# Nanobody substitutions against a YCII-related protein

The target is a YCII-related domain-containing protein from a Planctomycetota bacterium.

Target sequence: MPYFVVTIEYIQDMSVVEEHTPAHRAFSAGLKERGLLLMSGPFNPRTGGMLLLKAESVNDAVAAFEDDPFKKLDIAKYDIREWIPKVGIELFEQ

Starting nanobody, numbered sequentially along the chain: EVQLVESGGGLVQAGGSLRLSCVASGILYRLGAMAWYRQPPGNERDWVATIRGDNTYYADSVKGRFTVSRDNAKNTLYLQMNSLEPEDTATYYCWDDFRNIWGQGTLVTVSS

Structure prediction before any mutation:
């Protein structure tokens, strides 16, 4: 099953980002419960964040974010790329 | 295990002041955010204020009246609420970003 690196970049003021952060965290926890999200977290400095997904296709990876508050409210722009792990792949073979 | 416990709520007349506290039972990430939210009766939970590092952010409805602060040595988040209005009546919740956990809430009632 393919892996996807998703990066987000905030395109609204940080006050808007902070306001909606708990809902985004709850959304991300839901993706993890569904087995789509492996890990995620913000960058430092906090200009955006990264999510690592496991999905059947790029279309499924894109669709995974339709209910994300950051997507729905246009708080962040998304870049989604299929990722092929090489060094450290043993972490995914367990 | 980290838990958040809010206190300081109560009944106050319009124009009055309250100071809410949120005490964490464990070590908090010092560069992480903590925030206050409130849930008015019969309504959804609304954002009030966030402190992340040295930066503070406020909802427009509370700017100039409320001040968020924290004491990292005591693992405590504060909300100083001045010039309270009946519209500020709500259960106030503390949130920690690092662990994505919520407190139990403390009720604030502002009478006219």
């Amino acid at each position: 099953m393919p892996y996807f690196v998703v990066t987000i970049e905030y395109i609204q003021d940080m006050s808007v980002v902070e306001e909606h952060t708990p809902a985004h965290r709850a959304f991300s926890a839901g993706l993890k419960e569904r087995g789509l999200l492996l890990m995620s977290g913000p960058f430092n400095p906090r200009t955006g964040g990264m999510l690592l997904l496991k999905a059947e296709s790029v279309n499924d990876a894109v669709a995974a974010f339709e209910d994300d508050p950051f997507k729905k409210l246009d708080i962040a722009k998304y870049d989604i790329r299929e990722w092929i792990p090489k060094v450290g792949i043993e972490l995914f073979e367990q | 295990e980290v838990q958040l416990v809010e206190s300081g709520g109560g009944l106050v007349q319009a124009g009055g002041s309250l100071r809410l506290s949120c005490v964490a039972s464990g070590i908090l990430y010092r560069l992480g955010a903590m925030a206050w939210y409130r849930q008015p009766p019969g309504n959804e939970r609304d954002w009030v204020a966030t402190i992340r590092g040295d930066n503070t952010y406020y909802a427009d409805s509370v700017k100039g009246r409320f001040t968020v602060s924290r004491d990292n040595a005591k693992n405590t988040l504060y909300l100083q609420m001045n010039s309270l209005e009946p519209e500020d009546t709500a259960t106030y919740y503390c949130w920690d970003d690092f662990r994505n956990i919520w407190g139990q809430g403390t009720l604030v009632t502002v009478s006219s």

All structures and binding changes described here are computational predictions, and none has been confirmed by measurement.

## CDR2 and CDR3 at the target's helical surface

The mutant bearing R52L, D97S and N100S is predicted to fall far short of the starting nanobody, our working design. Binder R52, in CDR2, forms a salt bridge with target E18 and touches target R46. In CDR3, D97 pairs with target R25, and N100 rests against that same arginine. Leucine and serine carry no charge, so losing the salt bridges is a plausible cause. The mutant cannot be placed reliably on the target, however, and no single substitution can be blamed.

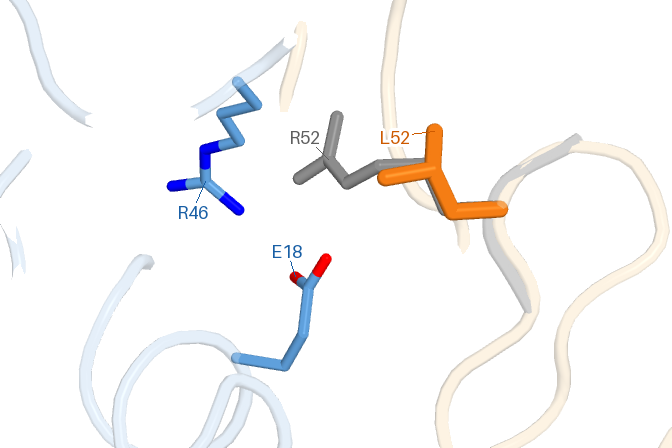
R52L overlaid on the working design's pose near target E18 and R46, with the old side chain gray, the new one orange and target residues blue. Throughout, dashed lines are the polar contacts of just the one model drawn; the text goes by what most predictions agree on, which may be fewer bonds.

With T50H, Y57N and N100Y, the binder is expected to bind much less readily. In CDR2, T50 touches target E18, while Y57 lies across target M14, S15 and E18. The substitutions shrink that broad aromatic surface and add bulk at positions 50 and 100. Any of these could spoil the fit, and the predicted pose is too uncertain to say which.

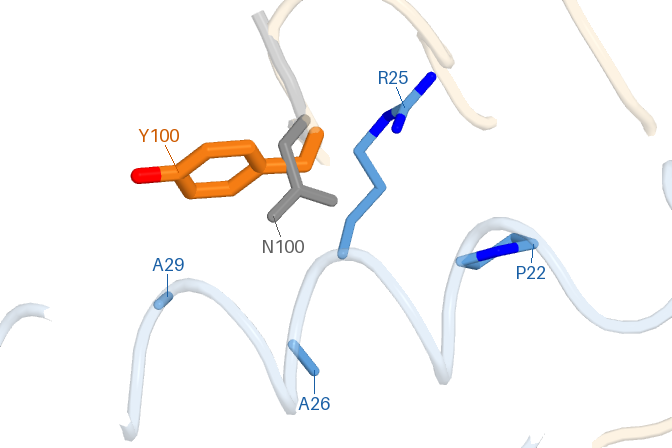
N100Y overlaid on the working design's pose near target P22, R25, A26 and A29.

R52K alone makes predicted binding far weaker. No dependable pose emerges, even though lysine keeps the positive charge. Arginine reaches farther and ends in a flat group that can donate hydrogen bonds in several directions. That geometry may be what lets it engage target E18 while sitting close to the positive R25 and R46.

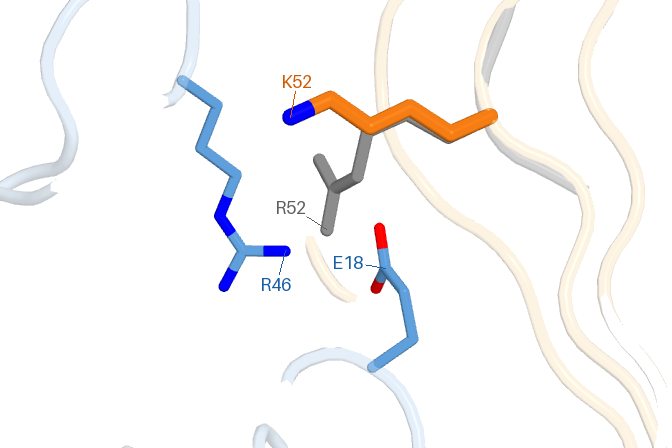
R52K overlaid on the working design's pose near target E18 and R46.

Modelled binding after Y57W is worse than that of the working design. Tryptophan keeps an aromatic ring but is larger and lacks tyrosine's hydroxyl, so it may fit less well over target M14, S15 and E18. Its contacts cannot be established, but aromatic character alone appears insufficient here.

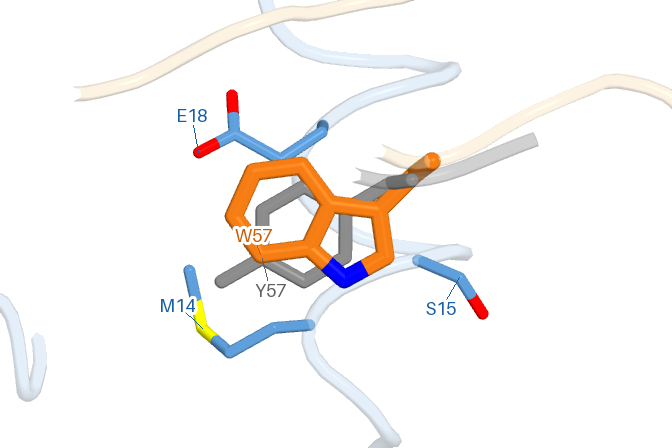
Y57W beside target M14, S15 and E18.

According to the model, R52H, Y57T and D97S move binding sharply downward. Histidine is short and mostly neutral, a poor stand-in for the arginine facing target E18. Threonine offers less surface than tyrosine, and serine cannot form a salt bridge with target R25. These are likely costs, though the mutant has no trustworthy pose in which to check them.

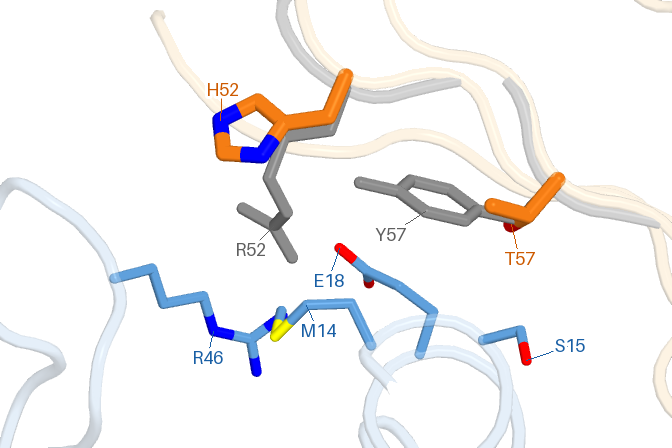
R52H and Y57T overlaid on the working design's pose near target M14, S15, E18 and R46.

The binder bearing Y57K is predicted to underperform the working design by a wide margin. A lysine might in principle pair with target E18, but no convincing complex forms. R52 already serves that glutamate, so the extra charge may offer little in exchange for the ring lying over target M14 and S15.

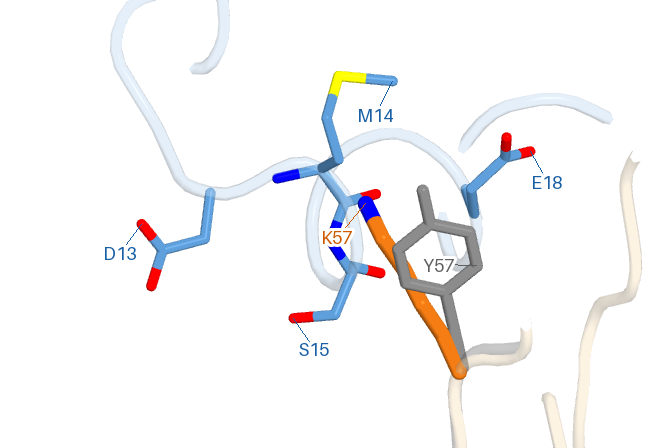
Y57K overlaid on the working design's pose near target D13, M14, S15 and E18.

## Across the CDR loops

Given Y29F and R99F, the binder is predicted to bind more readily, and this mutant becomes the working design. Neither position 29 in CDR1 nor position 99 in CDR3 consistently touches the target, before or after. Direct contacts therefore do not explain the gain. Altered loop shape or the removal of a positive charge could contribute, but the two substitutions are not tested separately.

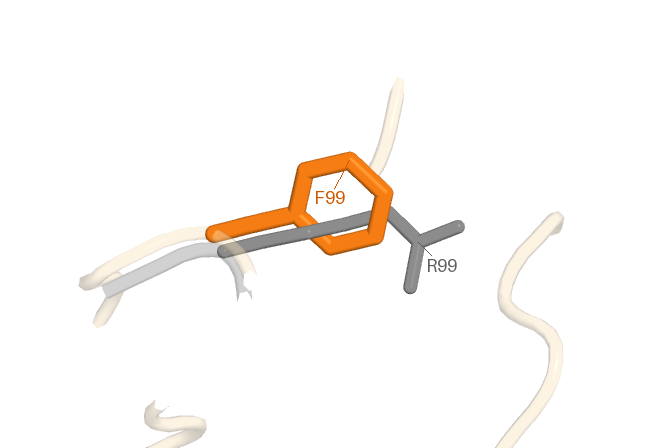
R99F, with no target residue close enough to be drawn.

R52Q, Y57R and F99M together leave predicted binding about the same, and the working design stays. Q52 makes no lasting contact, but R57 takes over the salt bridge to target E18 and still touches M14. M99, like F99, stays clear of the target.

The rest of the interface adjusts. The hydrogen bond from framework Y37 switches from the backbone of target E19 to that of E18, and framework W47 gains contact with E18. Binder D46 comes near the like-charged target E19, and binder D97 loses a backbone hydrogen bond with target R25. The result suggests that an arginine can serve E18 from either CDR2 position, given suitable neighbors.

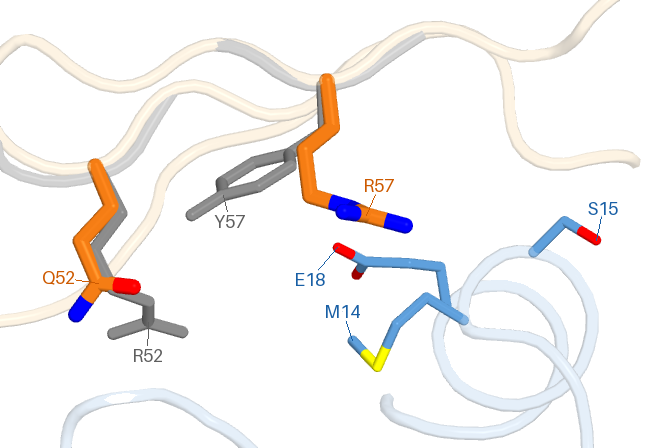
Y57R and R52Q near target M14, S15 and E18, with the working design overlaid on the mutant's pose.

Computed binding after Y57H, D97K and N100Q is far worse than that of the working design. D97K puts a positive charge where an aspartate paired with target R25, which could turn attraction into repulsion. The mutant also has a smaller ring at 57 and a longer amide at 100. With its placement unresolved, the charge reversal remains only a suspect.

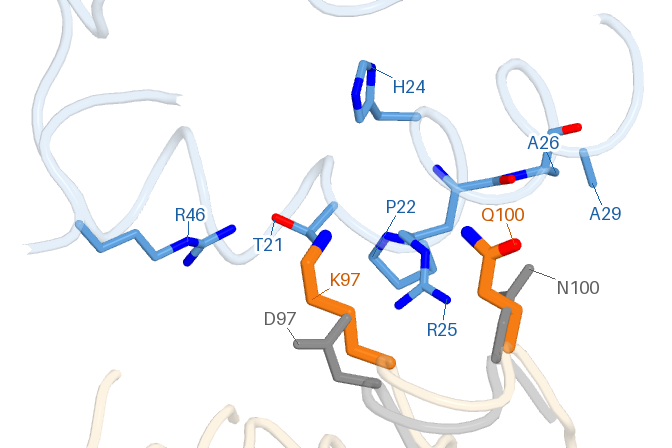
D97K and N100Q overlaid on the working design's pose around target R25, with T21, P22 and R46 among its neighbors.

In the model, L31K, G32N and N100S move binding upward, and all three are carried forward. CDR1 positions 31 and 32 have no regular contact with the target in either version. S100 only grazes target R25, where N100 rested against it. Binder D97 loses its backbone hydrogen bond with R25, and binder R52 now lies close to that like charge. None of this explains the gain, although it shows that close contact at position 100 is dispensable in this combination.

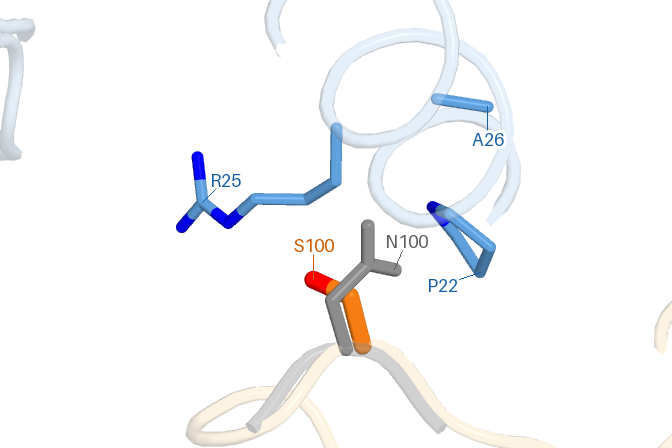
N100S beside target P22, R25 and A26.

The mutant carrying R52K, Y57D and S100T is predicted to do far worse than the working design, and its position on the target is uncertain. R52K was already costly by itself. Y57D also replaces a ring with a negative charge near target E18, where repulsion is plausible. The effect of threonine beside target R25 cannot be separated from these.

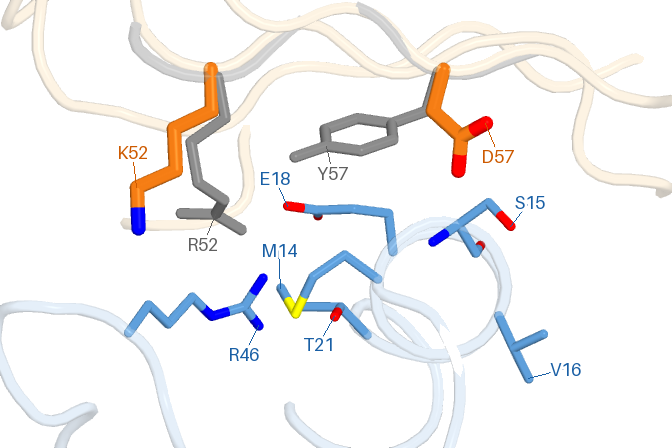
R52K and Y57D overlaid on the working design's pose near target M14, S15, E18 and R46.

With A33G, the binder is expected to bind more readily, and the substitution joins the working design. This CDR1 position has no persistent target contact as either alanine or glycine, so the benefit is presumably indirect. Removing a methyl group may make room for neighboring side chains or allow a different backbone shape.

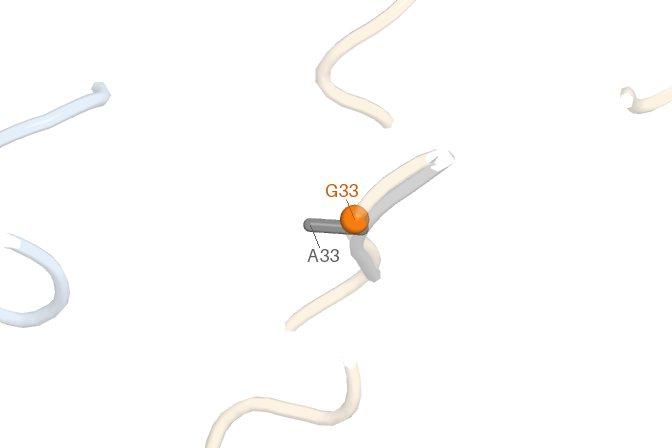
A33G, with no target residue near enough to be shown.

## CDR2 around target E18

T50S, R52Y and S100K make predicted binding much weaker. Serine trims the side chain touching target E18, and tyrosine cannot replace the arginine's salt bridge to it. Lysine at 100 also brings positive charge toward target R25. Each is a possible cost, but there is no reliable complex from which to apportion the loss.

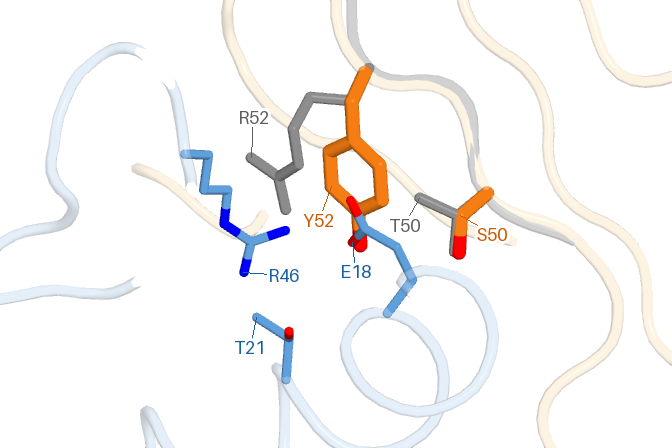
R52Y and T50S overlaid on the working design's pose near target E18, T21 and R46.

Modelled binding after T50E and Y57L is far below that of the working design, again without a credible pose. T50E places an acid at a position touching target E18, with E19 nearby, which probably causes repulsion. Leucine is hydrophobic but lacks the flat face that Y57 lays across target M14, S15 and E18.

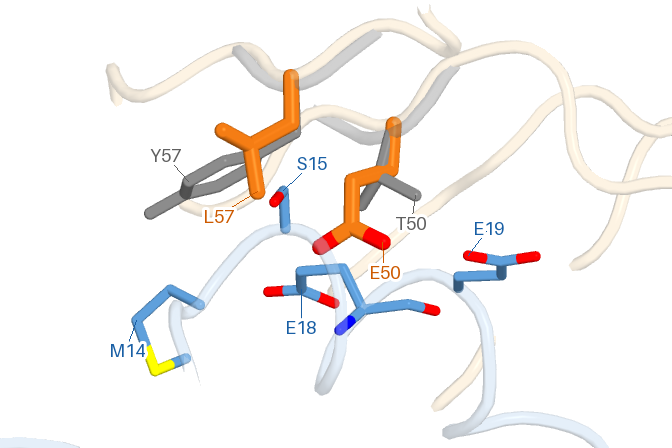
Y57L and T50E overlaid on the working design's pose near target M14, S15, E18 and E19.

By the model's estimate, R52N and Y57I move binding downward. N52 makes no sustained contact, and I57 touches only target E18, giving up M14 and S15. Binder W95 also loses contact with target T21. As in the R52Q, Y57R and F99M mutant, binder Y37 and W47 engage E18 and binder D46 approaches E19. Here, though, no arginine at 57 replaces the salt bridge, which may be why that mutant holds level and this one does not.

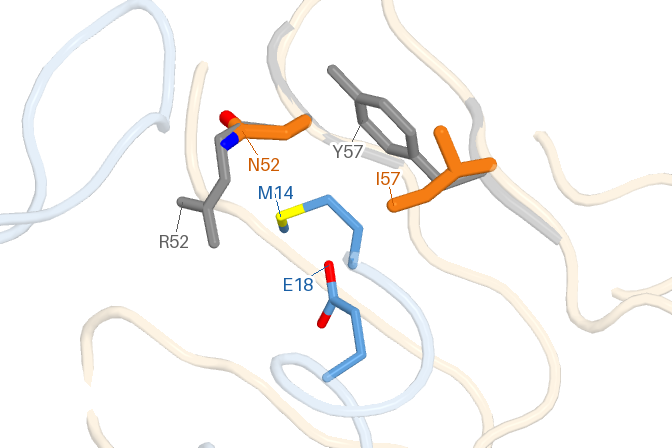
Y57I and R52N near target M14 and E18, with the working design overlaid on the mutant's pose.

The binder bearing Y57K, now made in the updated background, is predicted to underperform the working design heavily. Once more it cannot be docked with confidence. The CDR1 and CDR3 substitutions gathered since the earlier attempt do not appear to make up for losing the tyrosine over target M14, S15 and E18.

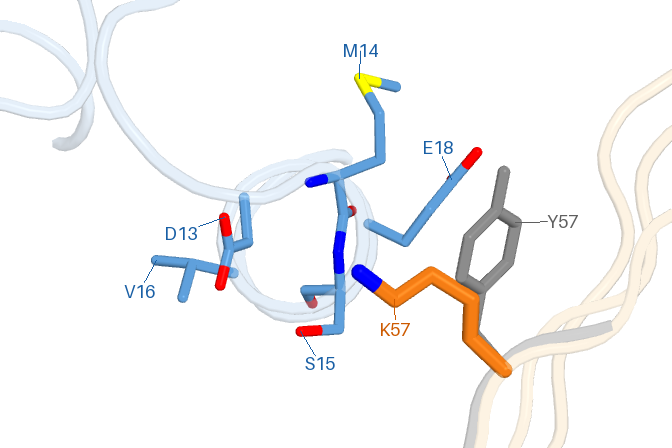
Y57K overlaid on the updated working design's pose near target D13, M14, S15, V16 and E18.

## The whole interface

The best design overall carries Y29F, L31K, G32N, A33G, R99F and N100S. It is predicted to bind far better than the starting nanobody, with moderate confidence in the modelled interface.

Final sequence: EVQLVESGGGLVQAGGSLRLSCVASGILFRKNGMAWYRQPPGNERDWVATIRGDNTYYADSVKGRFTVSRDNAKNTLYLQMNSLEPEDTATYYCWDDFFSIWGQGTLVTVSS

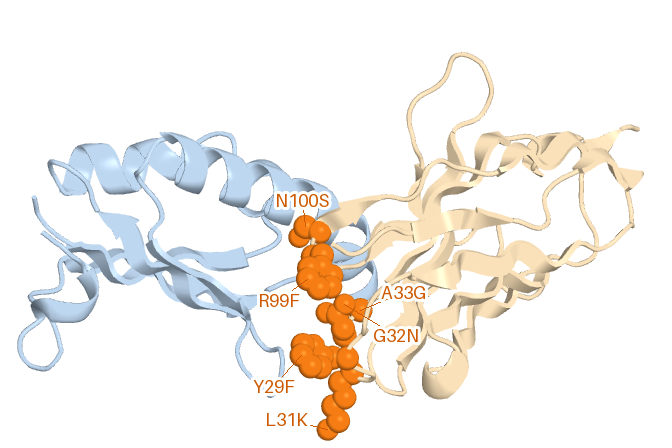
The final complex, with the target pale blue, the binder pale orange and side chains that differ from the start as orange spheres.

The predictions favor a binder that covers the target's helical surface from M14 to R25 and complements its charges. Target E18 is best served by an arginine at binder position 52, with threonine at 50 and tyrosine at 57 alongside. Arginine at 57 is a comparable alternative in the one combination tested, with Q52 and M99. Target R25 is matched by aspartate at binder 97, although no mutant tests that residue alone.

Aromatic side chains supply much of the remaining contact. Binder Y37 hydrogen-bonds to the backbone of target E19 and touches P22, W47 lies against S15 and E19, W95 covers T21, P22 and R25, and W102 meets P22. These four are never varied, so their importance is inferred from the structures only.

The predictions argue against lysine at 52 and against lysine or tryptophan at 57. Less directly, since the evidence comes from combined substitutions, they discourage acids facing target E18, lysines facing target R25, and leaving E18 without an arginine partner. They favor keeping the central contacts and varying the CDR1 and CDR3 positions that touch the target little or not at all, where every predicted gain arises and where glycine at 33 is the one substitution that helps when tested alone.